The surface we are looking at is mostly helical, with hydrophobic side chains lying among charged and polar ones, and a few loop residues completing the patch. It belongs to DnaJ homolog subfamily C member 12, from jawed vertebrates, and the binder covering it is an antibody Fv. Every structure and binding effect here is a computed prediction, and none is a laboratory measurement.

Here is the target: MDAILNYRSEETEDYYTLLGCDELSSVEQILTEFKLRALECHPDKHPENSKAVETFQKLQKAKDILTNEESRARYDHWRRSQVSMPFQQWEALSDSVKMVGFSLG

And here is the starting design: VH: QVQLVQSGAEVKKPGASVKVSCKASGYPLTVFNYEWVRQAPRQGLEWMGEISGSIGNTRLNQKFKDRVTMTRDTSTSTVYMELSSLRSEDTAVYYCARSSGTISMAYWGQGTLVTVSS VL: DIVMTQTPLSLSVTPGQPASISCRSSQSLDDSKGASSLYWYLHKPGQPPQLLIYEFSNRFSGVPDRFSGSGSGTDFTLKISRVEAEDVGVYYCMQESATSETFGGGTKVEIK

The two are predicted to dock like this:
Amino acid sequence: MDAILNYRSEETEDYYTLLGCDELSSVEQILTEFKLRALECHPDKHPENSKAVETFQKLQKAKDILTNEESRARYDHWRRSQVSMPFQQWEALSDSVKMVGFSLG
Amino acid sequence: QVQLVQSGAEVKKPGASVKVSCKASGYPLTVFNYEWVRQAPRQGLEWMGEISGSIGNTRLNQKFKDRVTMTRDTSTSTVYMELSSLRSEDTAVYYCARSSGTISMAYWGQGTLVTVSS
Amino acid sequence: DIVMTQTPLSLSVTPGQPASISCRSSQSLDDSKGASSLYWYLHKPGQPPQLLIYEFSNRFSGVPDRFSGSGSGTDFTLKISRVEAEDVGVYYCMQESATSETFGGGTKVEIK
Repeated sequence: MDAILNYRSEETEDYYTLLGCDELSSVEQILTEFKLRALECHPDKHPENSKAVETFQKLQKAKDILTNEESRARYDHWRRSQVSMPFQQWEALSDSVKMVGFSLG
Repeated sequence: QVQLVQSGAEVKKPGASVKVSCKASGYPLTVFNYEWVRQAPRQGLEWMGEISGSIGNTRLNQKFKDRVTMTRDTSTSTVYMELSSLRSEDTAVYYCARSSGTISMAYWGQGTLVTVSS
Repeated sequence: DIVMTQTPLSLSVTPGQPASISCRSSQSLDDSKGASSLYWYLHKPGQPPQLLIYEFSNRFSGVPDRFSGSGSGTDFTLKISRVEAEDVGVYYCMQESATSETFGGGTKVEIK
């Protein structure tokens, strides 16, 4: 059994696509789309459904990243760089290296 | 059952800092966001800020931005609110609350009385 | 900042009678889908606040159906069709925006 790399499709799903938004969407638009999608899998409505909780967690993380100016800028930078590394891993490496000469964008 | 258990009452002098803890149960801390709300004597509820359990980002009330720090520890399932440069008007009951998407502050801690007096 | 204004400041109600609490925001709370991030909380004596209504009209789990929320734009109302002794406390509306959350000043409900 080859255990090679079955994470690519889910781990590379774009936060904007997950929320039905794009990089031009305002924070208010992102919050609106999040609320609509989160309602269907809300943990307080579906306490026994572990898939619903997992889906909610993905939506919540996407919303939290994209509604904060600093984290959104880092996410957009990662997207434009087209590095094959998952965003969370890329962000951790970038923090420990201390990006010099700030390139916001 | 969801529970938010806060640290005990504190008495502080003006100029000191206070750090209130809020331990969450039921789900991993990383699933939800957590809010801090206070109520001074004979006053209404006042929102102080929110921290993401997942990533630790914050949204802070501008009134407190320079004096409040919110942190979390996912390994102990605990969020913290620290208020510095305390004044007598910071005497209040401080609440934590859990927010989940469209349902904000559905579950609340028991409150922590902070008294600031000379 | 969005300012939230509640009226009245207090209500004294005969048990079994209806009550109505108004909340007005300084700017529209409607989103692009016609929903509003407007919440109602009850703060009973000796207890932490409890959520009654989320997204202006949805009752939270376990909240009796005598509580109802309505409104749009800048004007929102909480109604209690038949006030009971356990409904005593201070009611707060709250708005949630992208950058902040703001409570109204509160409405104290008492039994006559």

Residues are numbered sequentially along each chain shown, rather than by an antibody scheme. Each step makes one swap in the best design so far, which we will call the parent.

## Step 1: Heavy-chain Ser100

We begin with heavy-chain p.Ser100Phe, and against the target this variant is predicted to perform worse than the parent. The serine sits in CDR-H3, where it hydrogen-bonds to target His42 and Asp44 and rests against Phe56. Its backbone also bonds to His42.

Phenylalanine has no hydroxyl to offer these polar neighbours, which may be the cost. But the variant cannot be placed reliably on the target, so that remains an inference. We keep serine.

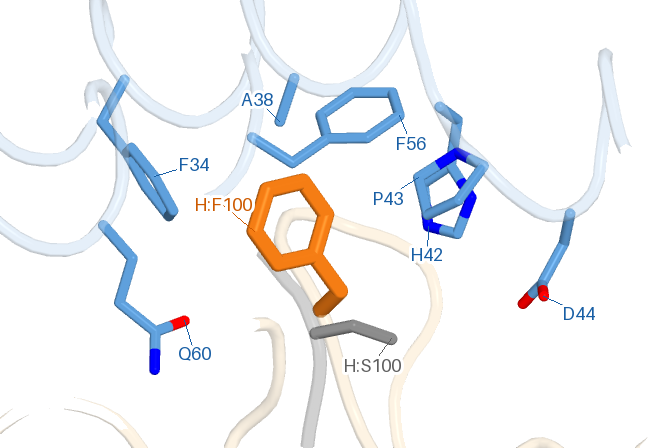
Heavy-chain p.Ser100Phe, with the old side chain in gray, the new one in orange, and target residues including His42, Asp44 and Phe56 in blue. Here and below, any dashes link polar atoms that lie close in one sampled model; the text follows the consensus of the predictions, so the two can differ.

## Step 2: Heavy-chain Ser100

At the same position, heavy-chain p.Ser100Arg appears in the prediction to impair binding severely. You might imagine arginine pairing with target Asp44, but no trustworthy arrangement emerges to support that. Possibly a long, positively charged side chain cannot reproduce serine's close bonds to target His42 and Asp44. The parent stands.

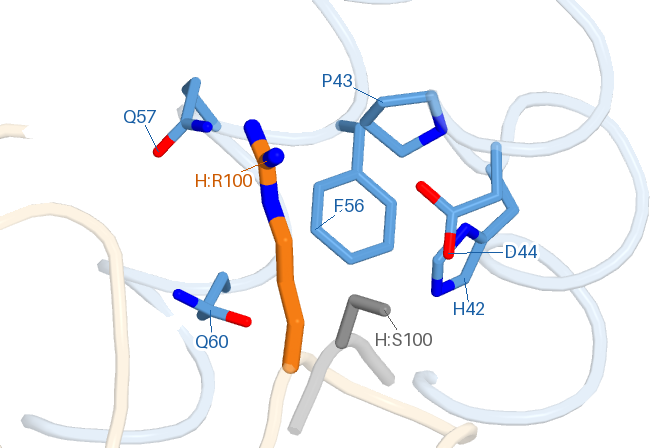
Heavy-chain p.Ser100Arg beside target His42, Asp44, Phe56 and Gln60.

## Step 3: Heavy-chain Gly101

Owing to heavy-chain p.Gly101Ala, the modelled complex weakens sharply. This CDR-H3 glycine only grazes target Phe34, His42, Phe56 and Gln60, so it looks dispensable. Yet adding just a methyl group leaves the binding geometry unresolved. There may be no room for a side chain, or the loop may need a backbone shape that glycine adopts most easily. Glycine stays.

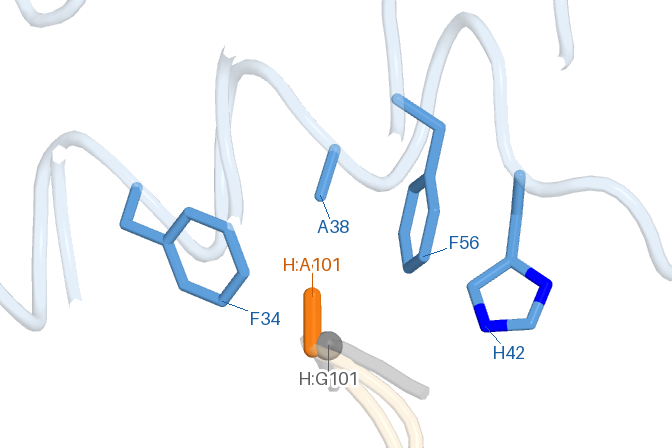
Heavy-chain p.Gly101Ala among target Phe34, Ala38, His42 and Phe56.

## Step 4: Heavy-chain Ile55

If we introduce heavy-chain p.Ile55Val, the predicted verdict for binding is improvement. From CDR-H2, isoleucine lies against Lys61, Asp64 and Ile65 on a target helix. Valine, one carbon smaller, keeps only the hydrophobic contact with Ile65 in this model.

So the contacts alone do not explain the gain, although a shorter branched side chain may sit more comfortably against the helix. We carry Val55 forward.

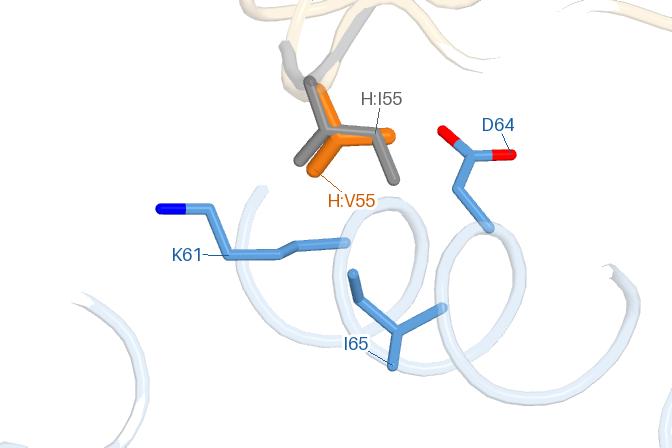
Heavy-chain p.Ile55Val facing target Lys61, Asp64 and Ile65.

## Step 5: Light-chain Ser37

After light-chain p.Ser37Asp, the binder is expected to show about the same affinity as the parent. In CDR-L1, serine's hydrogen bond to target Lys35 becomes a salt bridge. Meanwhile, light-chain Glu55 loses its own salt bridge to that lysine, and light-chain Asp31 leaves target Thr32.

The heavy chain adjusts too: the backbones of its Val31 and Ser100 bond to target Gln60, the latter giving up His42. Plausibly, Lys35 has merely traded acidic partners. We stay with serine.

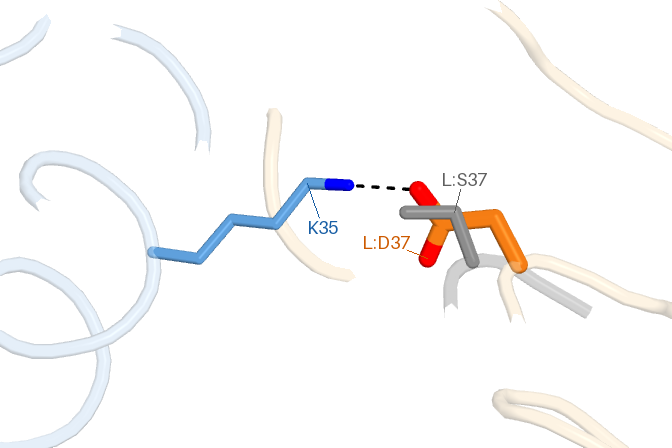
Light-chain p.Ser37Asp next to target Lys35.

## Step 6: Heavy-chain Thr102

The heavy-chain p.Thr102Tyr variant shows better predicted binding. Threonine in CDR-H3 touches target Lys35, while tyrosine keeps that contact and extends to Leu39 and His42. A broad ring can cover both a leucine and the hydrocarbon stem of a lysine, which probably accounts for the gain.

Elsewhere, the backbones of heavy-chain Val31 and Ser100 bond to target Gln60. Target His42 loses its contacts with heavy-chain Ile103 and the Ser100 backbone, and light-chain Asp31 comes away from target Thr32. Tyr102 joins the parent.

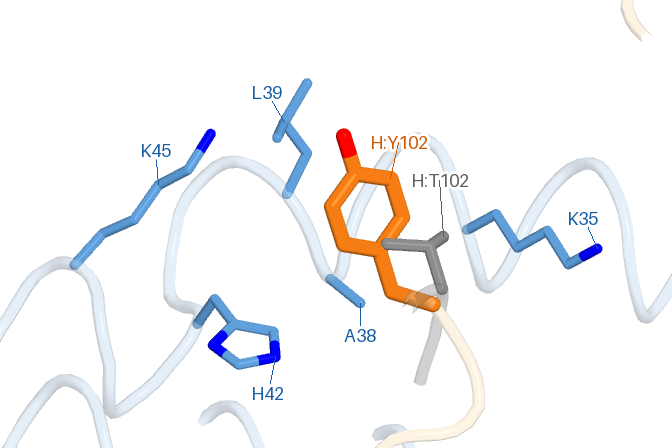
Heavy-chain p.Thr102Tyr with target Lys35, Ala38, Leu39 and His42.

## Step 7: Light-chain Ser32

Against the target, the light-chain p.Ser32Asp variant is computed to do worse than the parent. This CDR-L1 position is peripheral: serine brushes target Thr32, and aspartate brushes Gln29 instead. Light-chain Ala98 even gains contact with target Val27, so the contacts offer no clear explanation. Perhaps a negative charge without a partner is unwelcome here. We leave the swap behind.

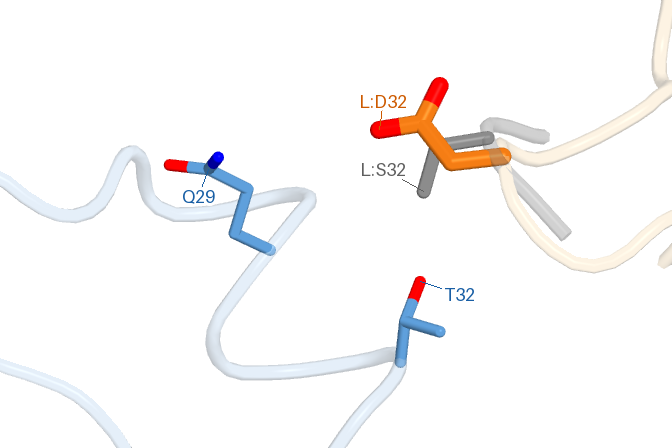
Light-chain p.Ser32Asp near target Gln29 and Thr32.

## Step 8: Heavy-chain Ser54

Heavy-chain p.Ser54Thr appears to impair modelled binding. Serine in CDR-H2 hardly reaches target Lys61 and Asp64, whereas threonine settles against Lys61. Notice that more contact need not mean a better design. The added methyl might crowd the loop against the helix, though the contacts do not establish that. Ser54 remains.

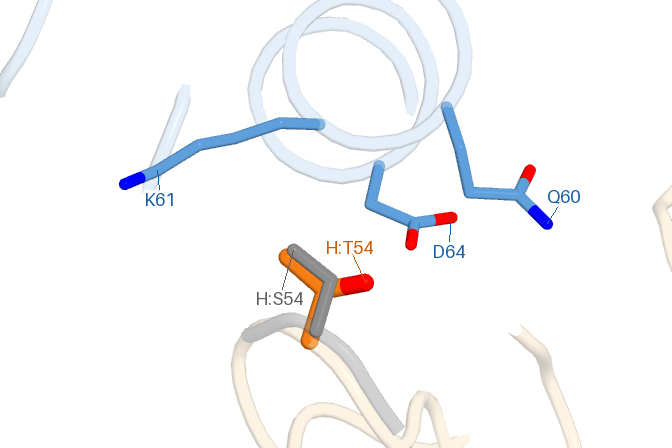
Heavy-chain p.Ser54Thr opposite target Gln60, Lys61 and Asp64.

## Step 9: Heavy-chain Asn33

With heavy-chain p.Asn33Ile, the predicted complex becomes far weaker. The CDR-H1 asparagine hydrogen-bonds to target Asp64, and for isoleucine we have no dependable picture of the complex. Its side chain cannot donate that bond, so a likely penalty is placing hydrocarbon beside a carboxylate that needs polar partners. We retain asparagine.

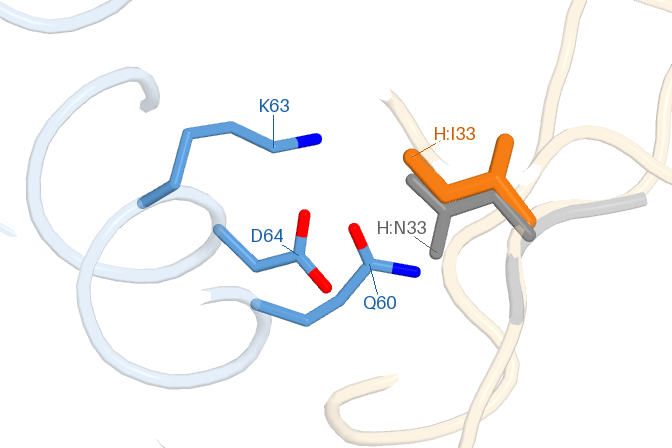
Heavy-chain p.Asn33Ile beside target Gln60, Lys63 and Asp64.

## Step 10: Light-chain Glu55

If light-chain p.Glu55Thr goes in, the computed verdict is impaired binding. Glutamate in CDR-L2 forms a salt bridge with target Lys35, while the shorter, neutral threonine makes no lasting contact. Heavy-chain Thr30 also loses its hydrogen bond to target Gln57.

Heavy-chain Ile103 and light-chain Ala98 pick up packing against target His42 and Val27, respectively, but that apparently does not repay the loss of the charge pair. Glutamate stays.

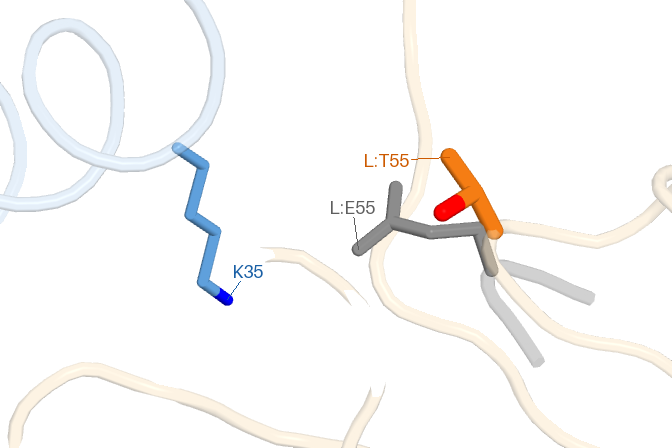
Light-chain p.Glu55Thr and target Lys35.

## Step 11: Heavy-chain Asn33

After heavy-chain p.Asn33His, the binder shows a predicted loss of affinity relative to the parent. Histidine still hydrogen-bonds to target Asp64 and now also presses against it, while heavy-chain Ser52 loses its packing there. The setback is smaller than with isoleucine, suggesting that the bond matters and that a compact amide delivers it better than a ring. The parent is unchanged.

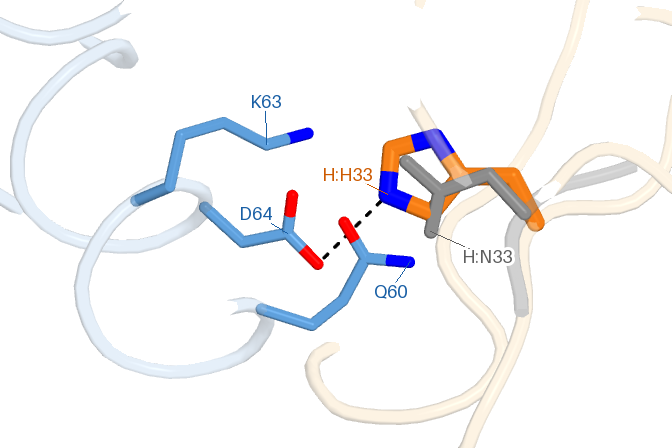
Heavy-chain p.Asn33His facing target Gln60, Lys63 and Asp64.

## Step 12: Heavy-chain Val31

The heavy-chain p.Val31Ile variant shows poorer computed binding. At this CDR-H1 position, both residues nestle against target Phe56 and Gln57, and both bond through the backbone to Gln60. The contacts therefore leave the loss unexplained; we can say only that the extra carbon finds no new partner. We keep valine.

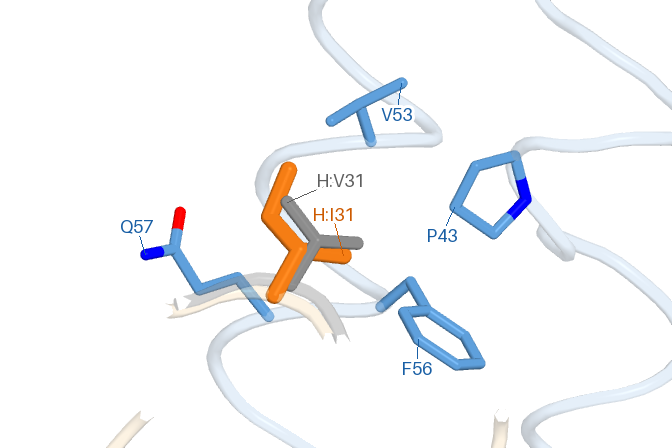
Heavy-chain p.Val31Ile among target Pro43, Val53, Phe56 and Gln57.

## Step 13: Heavy-chain Gly101

The heavy-chain p.Gly101Leu variant is predicted to perform far worse against the target than the parent. Glycine now skims target Phe34, Lys35, Gln60 and Lys63, and leucine yields no convincing bound structure. Since both small alanine and bulky leucine fare badly, this point in the loop seems to need glycine's tiny size or its backbone freedom. We hold on to it.

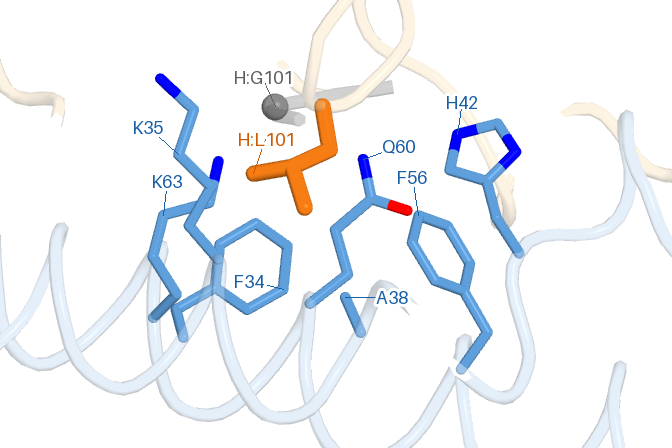
Heavy-chain p.Gly101Leu with target residues including Phe34, Lys35, Gln60 and Lys63.

## Step 14: Heavy-chain Ser99

Heavy-chain p.Ser99Gln appears to improve predicted binding. Serine in CDR-H3 has no persistent partner on the target, but glutamine reaches Gln60 and hydrogen-bonds to it.

Around it, heavy-chain Asn33 gains packing against target Gln60, heavy-chain Tyr102 reaches target Phe34, and heavy-chain Ser100 bonds to target Asp44 while giving up packing against His42. The backbone bonds from heavy-chain Val31 and Ser100 to target Gln60 disappear. The long amide may take over that partner and let the loops settle more favorably. Gln99 is carried forward.

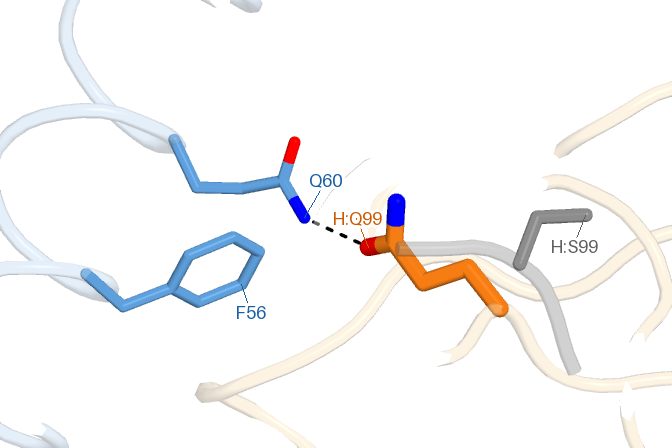
Heavy-chain p.Ser99Gln near target Phe56 and Gln60.

## Step 15: Heavy-chain Val55

With heavy-chain p.Val55Thr, the modelled complex holds about as well as before. In the current parent, valine touches target Lys61 and Ile65. Threonine keeps Ile65 alone, and heavy-chain Thr30 drops its bond to target Gln57. Valine and threonine have similar shapes, so size may matter more here than polarity. With no clear gain, we keep valine.

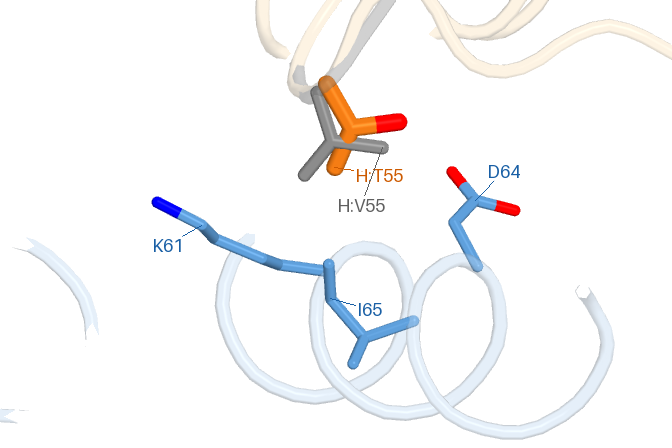
Heavy-chain p.Val55Thr alongside target Lys61, Asp64 and Ile65.

## Step 16: Heavy-chain Ser100

If we introduce heavy-chain p.Ser100Tyr, the prediction is essentially no change in binding. Serine's backbone bond to target His42 and side-chain bond to Asp44 give way to tyrosine packing against both residues, which may compensate.

Bulk alone, then, cannot explain the phenylalanine and arginine results. Tyrosine does have a hydroxyl, but the parent has also changed since those steps, and we cannot separate the two influences. Serine remains in place.

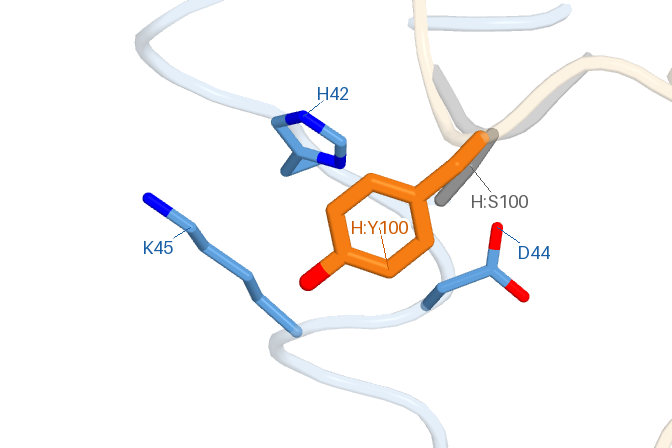
Heavy-chain p.Ser100Tyr beside target His42, Asp44 and Lys45.

## Step 17: Heavy-chain Gln99

After heavy-chain p.Gln99Asn, the binder is expected to lose affinity relative to the parent. Asparagine carries the same amide on a shorter stem, and the hydrogen bond to target Gln60 fades to a glancing touch. Heavy-chain Asn33 also loses its packing against Gln60, and heavy-chain Tyr102 withdraws from target Phe34 and Ala38. Taken with serine, this suggests that position 99 needs reach as well as polarity. Glutamine stays.

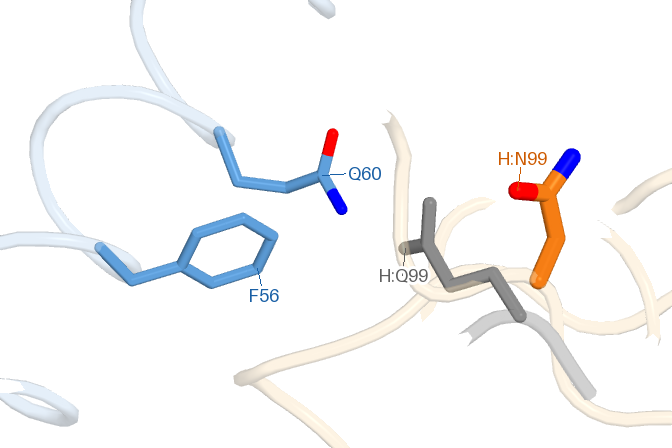
Heavy-chain p.Gln99Asn with target Phe56 and Gln60.

## What the predictions favor

The best design overall comes from step 14 and carries heavy-chain p.Ile55Val, p.Thr102Tyr and p.Ser99Gln, with the light chain unchanged. It is predicted to bind far better than the start, and its interface is modelled with confidence.

Here is its sequence: VH: QVQLVQSGAEVKKPGASVKVSCKASGYPLTVFNYEWVRQAPRQGLEWMGEISGSVGNTRLNQKFKDRVTMTRDTSTSTVYMELSSLRSEDTAVYYCARQSGYISMAYWGQGTLVTVSS VL: DIVMTQTPLSLSVTPGQPASISCRSSQSLDDSKGASSLYWYLHKPGQPPQLLIYEFSNRFSGVPDRFSGSGSGTDFTLKISRVEAEDVGVYYCMQESATSETFGGGTKVEIK

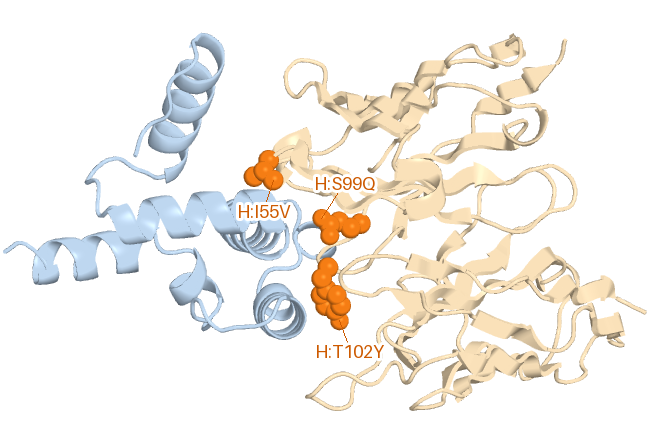
The whole final complex, with the target in pale blue, the binder in pale orange, and the side chains that differ from the start as orange spheres.

So what does this target want? In heavy-chain CDR-H3, the predictions favor an amide at 99 long enough to reach target Gln60, glycine at 101, and a broad tyrosine ring at 102 over target Phe34, Lys35, Ala38 and Leu39. Serine at heavy-chain 100 suits target His42 and Asp44, with tyrosine tolerated in the final setting.

Around that core, they favor compact side chains on the heavy chain: valine at 31 against target Phe56, asparagine at 33 bonding to target Asp64, and valine or threonine at 55 against target Ile65. Light-chain Glu55 supplies the negative charge for target Lys35, and a further acid at light-chain 37 adds no clear benefit.

The model also places heavy-chain Tyr27 and Phe32 against target Pro43, pairs heavy-chain Arg98 with target Asp44, and bonds heavy-chain Ser52 and Asn57 to target Asp64, though no swap tests those positions.

The predictions argue against extra bulk at heavy-chain 31, 54 and 55, phenylalanine or arginine at heavy-chain 100, aspartate at light-chain 32, and removing the charge at light-chain 55. Take particular care to avoid a hydrophobic replacement for heavy-chain Asn33, and to leave heavy-chain Gly101 without a side chain.